# Annotated Walk-Through: A Nanobody Against a Small Prophage Protein

## The starting design and how it sits

The target is prophage protein DUF1660 from *Leeuwenhoekiella aequorea*; the sequence used may be a single domain of it. The binder is a nanobody, a single antibody domain that grips mainly through three loops, CDR1, CDR2 and CDR3. Every structure shown and every outcome reported was computed by a structure prediction model, and none was measured in the laboratory.

Target sequence: MNATPSAMSFIKSLKCRVFGHKYQVSKSYKTEQQEYQCLHCQREFTTDDNGEIQPLTPKLKRINEVMEKFYIIKQERQAA

Starting nanobody sequence: QVQLQESGGGLVQAGGSLRLSCAVSGSIFRISALGWYRQAPGKQREFVASILSGGLINYRDSVKGRFTISRDNAKNTVYLQMNSLKPEDTAVYYCNARVPGLFDDDDEDRYWGQGTQVTVSS

Residues are numbered sequentially along each chain, not by an antibody scheme.

The modelled site on the target has three kinds of surface. The first is a helical stretch around Arg17, Val18 and Phe19. The second is a loop and strand running from Gly20 to Val25, with Tyr36 nearby. The third is an edge formed by Thr47 and Asn50 to Ile53, where Glu52 supplies negative charge.

The nanobody covered all three. In CDR1, Phe29 packed against the target's Val18 and Phe19, while the side chains of Arg30 and Ser32 hydrogen-bonded to the backbones of Arg17 and His21. In CDR2, Leu52 sat on Tyr23 and Ile53, Ser53 bonded to His21 and Tyr23, Leu56 covered a patch from Tyr23 to Tyr36, and Asn58 hydrogen-bonded to Tyr36. In CDR3, Asp105 and Asp106 paired with the target's Arg17 and Arg43, and Arg98 and Arg110 both paired with Glu52. The framework residues Tyr37 and Phe47 also rested on Glu52. This design was the first current lead.

## Round 1: L52F

The mutation L52F, in CDR2, was strongly disfavored by the calculation, so the starting design remained the current lead. Leu52 had nestled against the target's Tyr23 and Ile53. With phenylalanine there, the model found no reliable placement for the residue on the target. Phenylalanine is a bulkier, flat ring, and the space beside Tyr23 and Ile53 may be too tight for it.

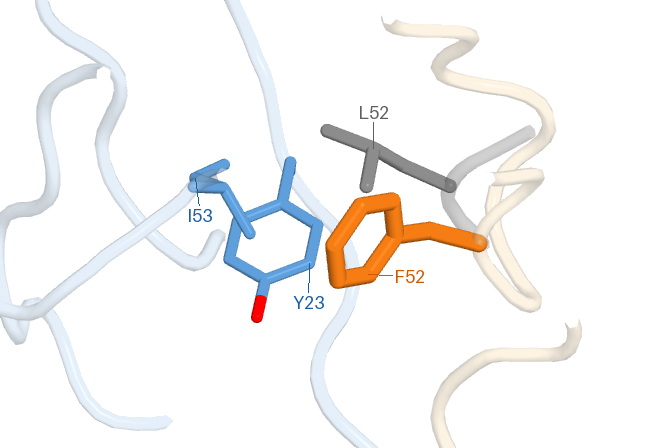
Close-up of L52F, with the old side chain in gray, the new one in orange and the target's Tyr23 and Ile53 in blue. The close-ups each come from a single predicted structure, whose polar contacts are dashed; the discussion ignores those that don't recur across predictions.

## Round 2: L52Y and S53W

This round combined two neighboring CDR2 mutations, L52Y and S53W. The pair was predicted to bind far worse than the current lead, which stayed in place. Before the change, Leu52 packed on Tyr23 and Ile53, while Ser53 bonded to the His21 backbone through its side chain and to Tyr23 backbone to backbone. Neither new residue was placed with any confidence. Two large aromatic side chains probably crowded a close-fitting stretch, though the round cannot say which did more harm.

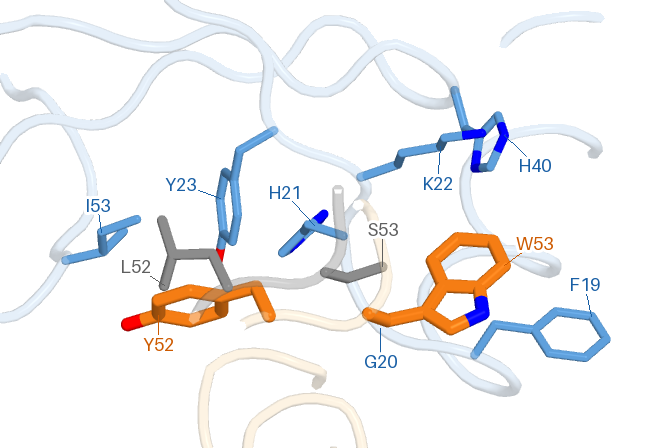
Close-up of L52Y and S53W, with the target's Phe19, Gly20, His21, Lys22, Tyr23, His40 and Ile53.

## Round 3: F103Y

F103Y, in CDR3, left predicted binding about where it was, and the current lead was kept. Phe103 only grazed the target's Arg17, and Tyr103 did the same. Nearby, Asp105 gained a salt bridge with the target's Arg43, but this brought no overall gain. A residue with so little contact probably has little to offer when it gains only a hydroxyl group.

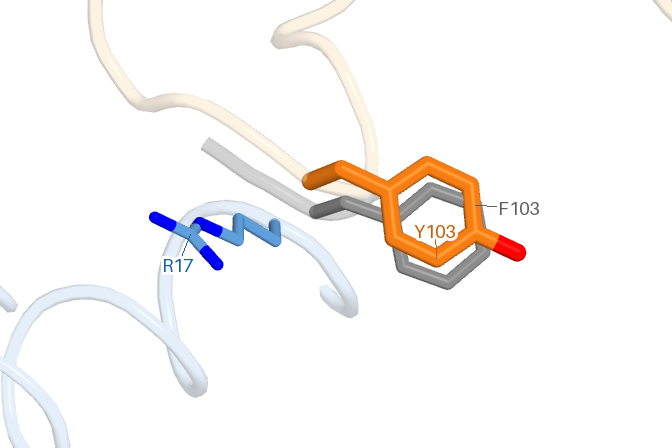
Close-up of F103Y, with the target's Arg17.

## Round 4: G101S and D104S

Two CDR3 mutations, G101S and D104S, were made together. The double mutant outperformed the current lead in silico and became the new lead. Neither position changed its own contacts much, since both old and new residues merely skimmed the target's Arg17. The gains lay next door: Leu102 packed on Arg17 and bonded to it through its own backbone, and the Arg30 side chain reached the backbone of Val18. Serine is less flexible than glycine, so a steadier loop is one possible reason, but the two mutations were never separated.

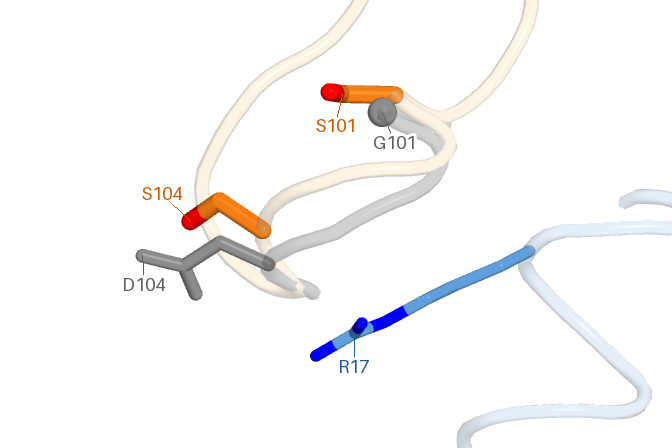
Close-up of G101S and D104S, with the target's Arg17.

## Round 5: F29L and N58S

F29L in CDR1 was paired with N58S in CDR2. The calculation strongly disfavored the combination, and the round 4 design stayed the current lead. Phe29 had packed on the target's Phe19, whereas Leu29 only brushed Phe19 and Gly20. Asn58 had hydrogen-bonded to Tyr36, and Ser58 bonded instead to the backbone of Gly51. Losing an aromatic ring beside Phe19 may have hurt, but the shares of blame cannot be divided.

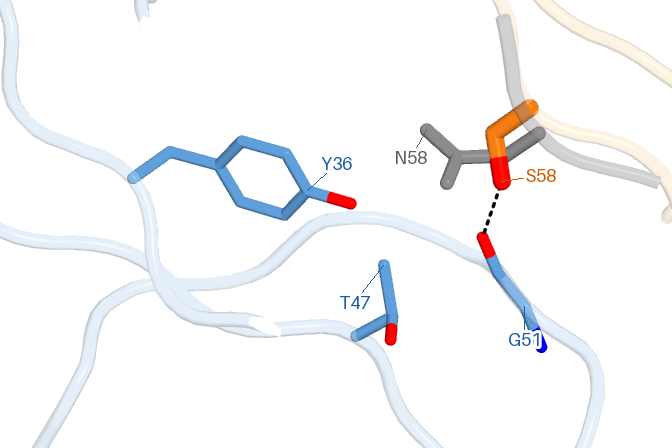
Close-up of N58S, with the target's Tyr36, Thr47 and Gly51.

## Round 6: L56I and N58L

Both mutations in this round, L56I and N58L, fell in CDR2. Together they made a better predicted binder, which became the current lead. Ile56 still covered Tyr23, Gln24 and Tyr36, though it gave up Val25. Leu58 exchanged the hydrogen bond to Tyr36 for packing against Thr47 and Ile53. A nonpolar side chain plausibly suits Ile53 better than asparagine's polar amide does, but the contribution of each mutation remains unknown.

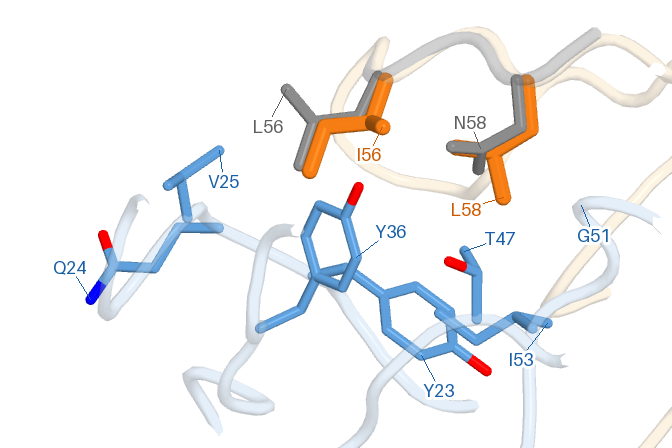
Close-up of L56I and N58L, with the target's Tyr23, Gln24, Val25, Tyr36, Thr47, Gly51 and Ile53.

## Round 7: S32N

S32N, a single mutation in CDR1, was favored by the calculation and was carried forward in the new current lead. Asn32 repeated what Ser32 had done, with a side-chain hydrogen bond to the His21 backbone and packing on His21 and Tyr23. Elsewhere, Pro100 now also packed on Arg17. Asparagine is larger than serine and still polar, so it may fill the space more fully, although the contacts themselves explain little of the gain.

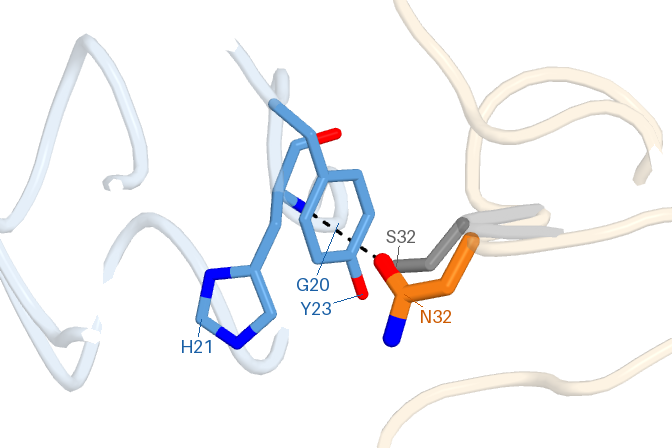
Close-up of S32N, with the target's Gly20, His21 and Tyr23.

## Round 8: F29N and L58Y

Here F29N in CDR1 was joined to L58Y in CDR2. The result was a much poorer predicted binder, and the round 7 design remained the current lead. Asn29 barely reached Phe19. Tyr58 kept Thr47, lost Ile53, and added packing and a hydrogen bond at Gly51. Other contacts appeared too, including a salt bridge between the binder's Lys64 and the target's Glu32, yet they did not rescue the design. Polar asparagine is a poor substitute for a ring against Phe19, which may be part of the reason.

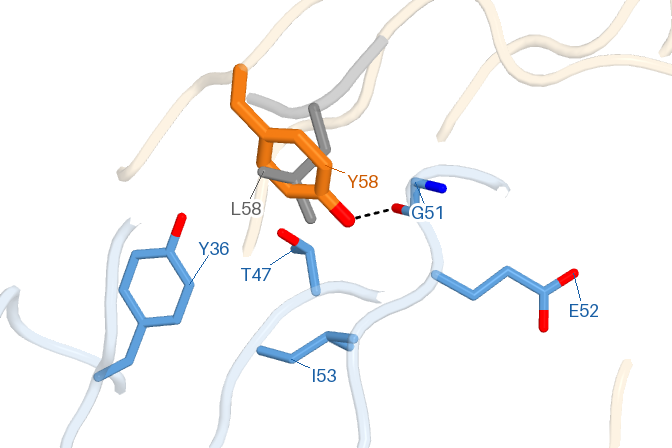
Close-up of L58Y, with the target's Tyr36, Thr47, Gly51, Glu52 and Ile53.

## Round 9: I56V

I56V, in CDR2, was level with the current lead in silico, so the lead did not change. Val56 held on to Tyr23 and Tyr36 but let go of Gln24. Valine is only slightly smaller than isoleucine and just as nonpolar, which may be why so little changed.

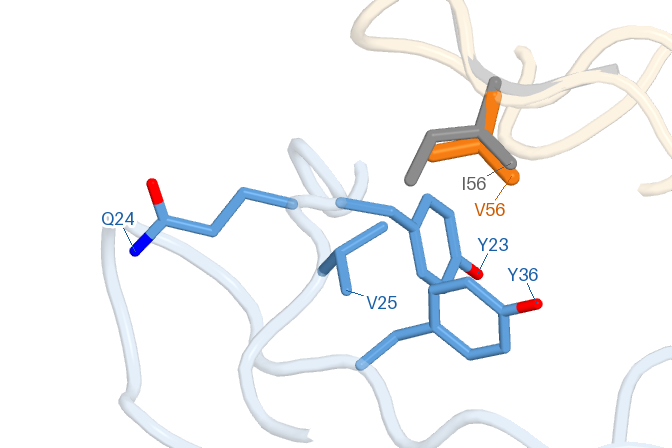
Close-up of I56V, with the target's Tyr23, Gln24, Val25 and Tyr36.

## Round 10: F29L and I56S

F29L returned, this time alongside I56S. The pair underperformed the current lead in silico and was not carried forward. Leu29 again made only slight contact with Phe19, while Ser56 kept Tyr36 and lost both Tyr23 and Gln24. Serine is small and polar, so it probably covers this patch poorly, but the weakened contact at position 29 confuses the picture.

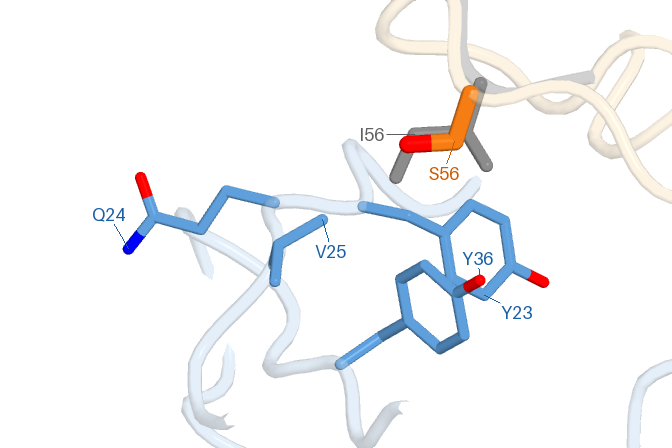
Close-up of I56S, with the target's Tyr23, Gln24, Val25 and Tyr36.

## Round 11: S53D and D105F

S53D in CDR2 was tested with D105F in CDR3. The double mutant was predicted to bind more weakly, and the current lead stood. Asp53 kept the backbone pairing with Tyr23 but lost the side-chain bond to the His21 backbone. Phe105 lost the salt bridge with Arg17, leaving only a hydrogen bond from its own backbone. Arg30 also lost its bonds to the backbones of Arg17 and Val18. An uncharged ring cannot replace aspartate's charge opposite Arg17, a likely but unproven contributor.

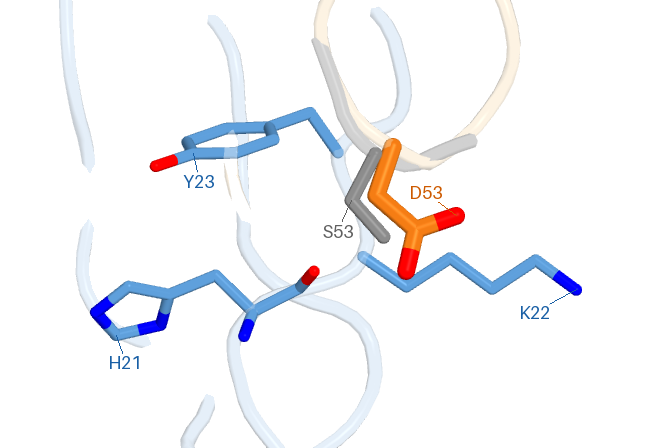
Close-up of S53D, with the target's His21, Lys22 and Tyr23.

## Round 12: N32F and I56F

Phenylalanine was placed at two positions, N32F in CDR1 and I56F in CDR2. The calculation disfavored this pair by a large margin, and the current lead was retained. Asn32 had bonded to the His21 backbone, and Ile56 had covered Tyr23, Gln24 and Tyr36. Neither phenylalanine found a dependable position. Added bulk at two snug sites may be to blame, without any way to tell which mattered more.

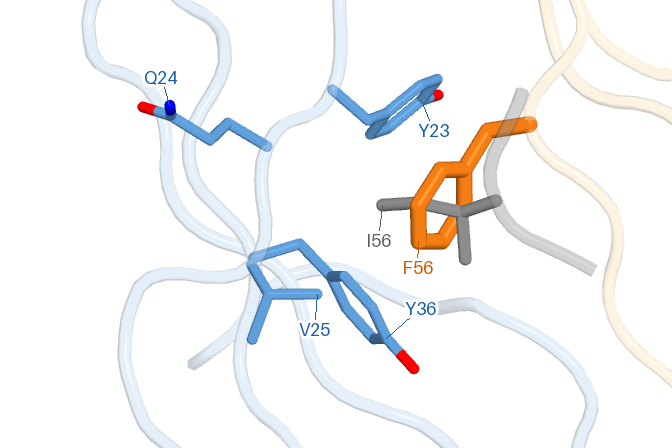
Close-up of I56F, with the target's Tyr23, Gln24, Val25 and Tyr36.

## Round 13: I56P and R110N

I56P in CDR2 was combined with R110N in CDR3. Predicted binding was essentially unchanged, so the current lead was kept. Pro56 touched the same three residues as Ile56. Asn110 lost the salt bridge with Glu52 and had no lasting contact of its own. Arg98 also lost its bond to the Ile53 backbone, but it kept its salt bridge with Glu52, which may have cushioned the loss of the second arginine.

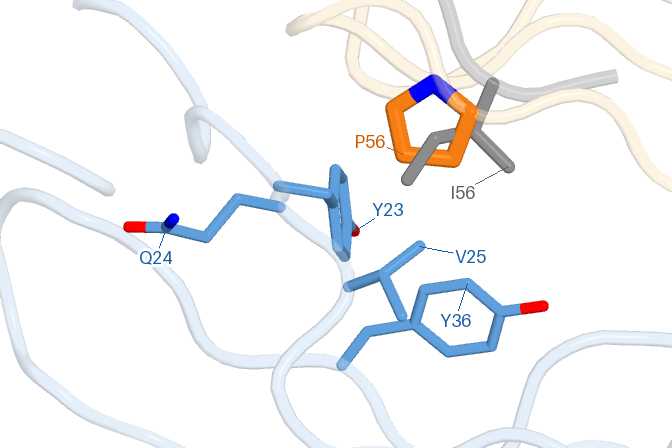
Close-up of I56P, with the target's Tyr23, Gln24, Val25 and Tyr36.

## Round 14: F29W and E108L

F29W in CDR1 was paired with E108L in CDR3. The combination was predicted to bind far more weakly, leaving the current lead in place. Trp29 packed on Val18 instead of Phe19. Glu108 had only skimmed Tyr23, and Leu108 made no lasting contact. Asn32 gained a hydrogen bond to Tyr23, while Arg98 and Leu102 each lost one to the target. Tryptophan may simply be too large for the spot beside Phe19, though E108L could have contributed.

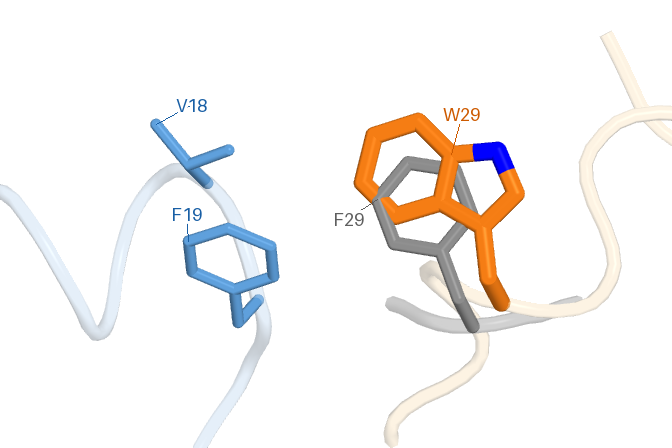
Close-up of F29W, with the target's Val18 and Phe19.

## Round 15: D105E

D105E, in CDR3, neither improved nor harmed predicted binding, and the current lead stayed. Asp105 had formed a salt bridge with Arg17. Glu105 lost it, bonding instead to Ser13 through its side chain and to Arg43 through its backbone. Leu102 lost its backbone bond to Arg17. Glutamate keeps the negative charge in a neighborhood rich in arginine, which may be why the swap was tolerated.

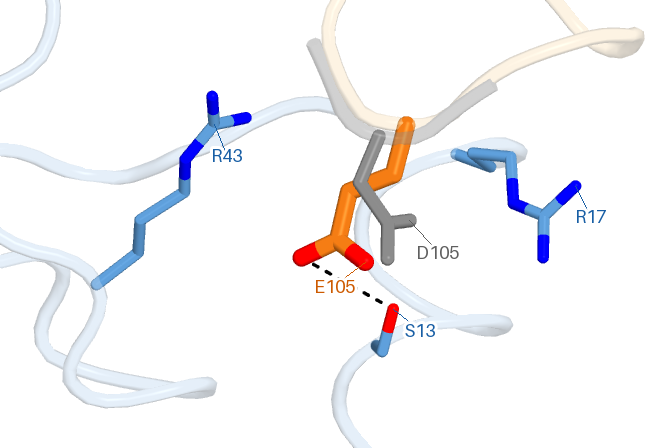
Close-up of D105E, with the target's Ser13, Arg17 and Arg43.

## Round 16: F29Y and E108D

F29Y in CDR1 was made together with E108D in CDR3. This design performed on a par with the current lead, which was not replaced. Tyr29 packed on Phe19 just as Phe29 had. Asp108 lost the faint touch on Tyr23, and Asp105 added packing on Arg43. Tyrosine retains an aromatic ring of similar size, a plausible reason that the contact survived.

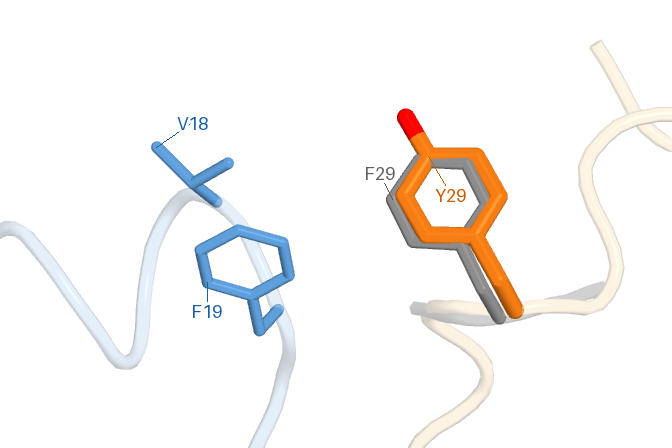
Close-up of F29Y, with the target's Val18 and Phe19.

## Round 17: R98G

R98G, a lone mutation in CDR3, was predicted to bind far worse, and the current lead held. Arg98 had supplied a salt bridge to Glu52 and a side-chain hydrogen bond to the Ile53 backbone. Gly98 made no lasting contact with the target. Glycine has no side chain with which to answer the charge on Glu52, and that probably accounts for much of the loss.

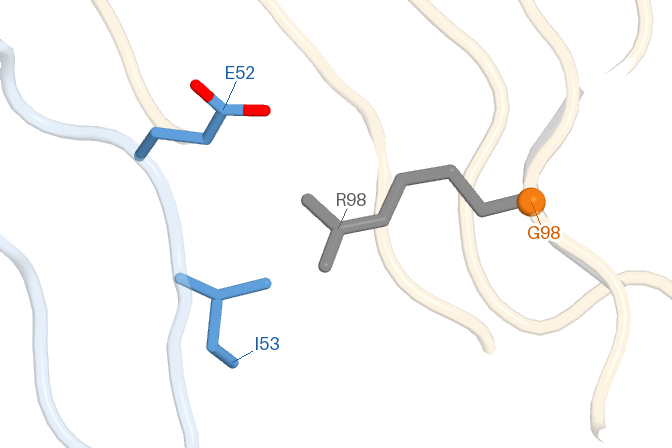
Close-up of R98G, with the target's Glu52 and Ile53.

## Round 18: P100S and S101F

Two adjacent CDR3 mutations, P100S and S101F, were tried together. The pair was a poorer predicted binder than the current lead and was left behind. Ser100 gained a side-chain bond to the Cys16 backbone and stayed on Arg17, but lost Gly20. Phe101 merely grazed Arg17, as Ser101 had. In CDR1, Phe29 lost Phe19, and Arg30 lost its bonds to the backbones of Arg17 and Val18. The bulk of Phe101 may have disturbed the fit, but P100S cannot be excluded.

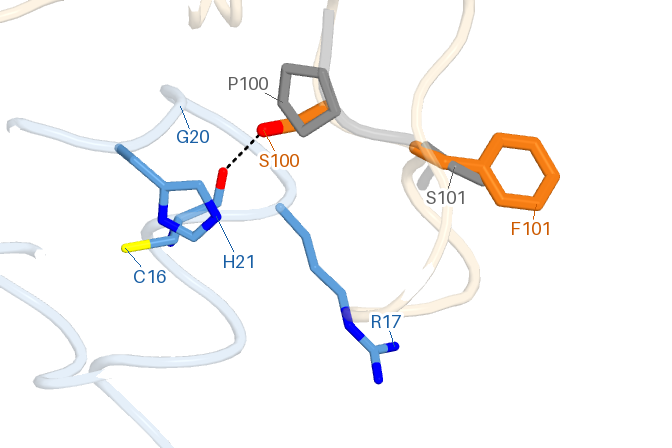
Close-up of P100S and S101F, with the target's Cys16, Arg17, Gly20 and His21.

## Round 19: L102Y

L102Y, in CDR3, made no real difference to predicted binding, so the current lead was unchanged. Tyr102 preserved both the backbone hydrogen bond to Arg17 and the packing on Val18, while Asp105 gained packing on Arg43. Tyrosine can still offer a broad surface to Val18, which may explain the tie.

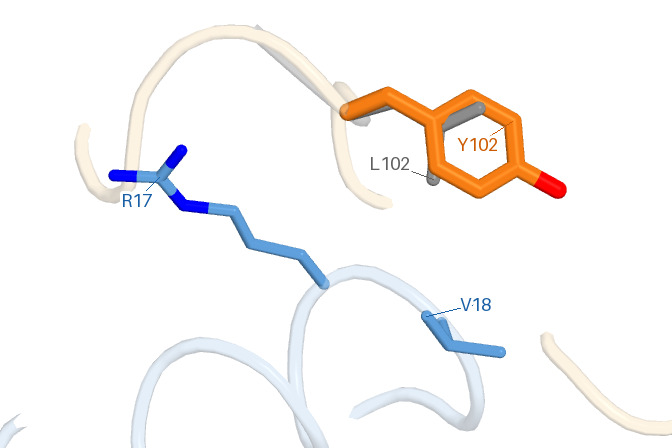
Close-up of L102Y, with the target's Arg17 and Val18.

## The final design

The best design overall was the one from round 7. It carries S32N, L56I, N58L, G101S and D104S, and it is predicted to bind far better than the starting design.

Final nanobody sequence: QVQLQESGGGLVQAGGSLRLSCAVSGSIFRINALGWYRQAPGKQREFVASILSGGIILYRDSVKGRFTISRDNAKNTVYLQMNSLKPEDTAVYYCNARVPSLFSDDDEDRYWGQGTQVTVSS

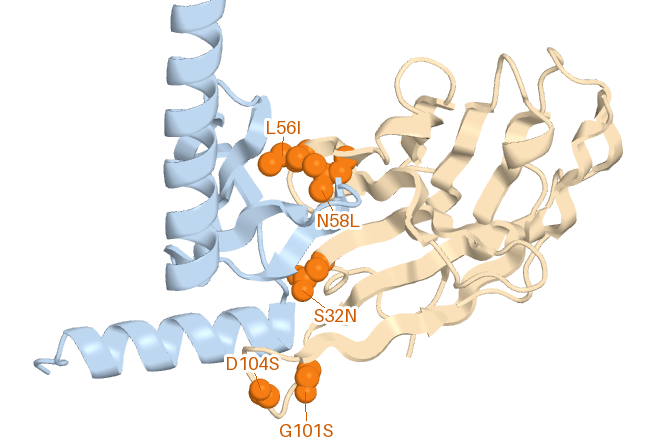
The whole final complex, with the target in pale blue, the binder in pale orange and the side chains that differ from the start shown as orange spheres.

## What this target wants from a binder

The predictions favor a binder that matches each part of the surface with its own chemistry. Beside Phe19, position 29 appears to want an aromatic ring of phenylalanine or tyrosine size. Leucine, asparagine and tryptophan all appeared in weaker designs, though always with a second mutation. Position 32, near His21 and Tyr23, favors asparagine over serine, and phenylalanine there is best avoided.

In CDR2, position 52 favors leucine over larger aromatics. Serine at 53 is the safe choice, since tryptophan and aspartate appeared only in losing pairs. Position 56 accepts compact nonpolar residues such as isoleucine, valine and probably proline, while serine and phenylalanine look risky. At 58, leucine near Thr47 and Ile53 is favored, with the caution that it was introduced alongside L56I.

In CDR3, Arg98 opposite Glu52 has the clearest support, because its loss was tested alone. Arg110 seems more expendable. Position 105 favors a negative charge near Arg17 and Arg43, whether aspartate or glutamate. Serines at 101 and 104 helped as a pair, whereas bulk at 101 is doubtful. Positions 102 and 103 tolerate tyrosine without rewarding it. Tyr37, Phe47 and Asp106 also touch the target in the model, but they were never varied, so their importance remains open.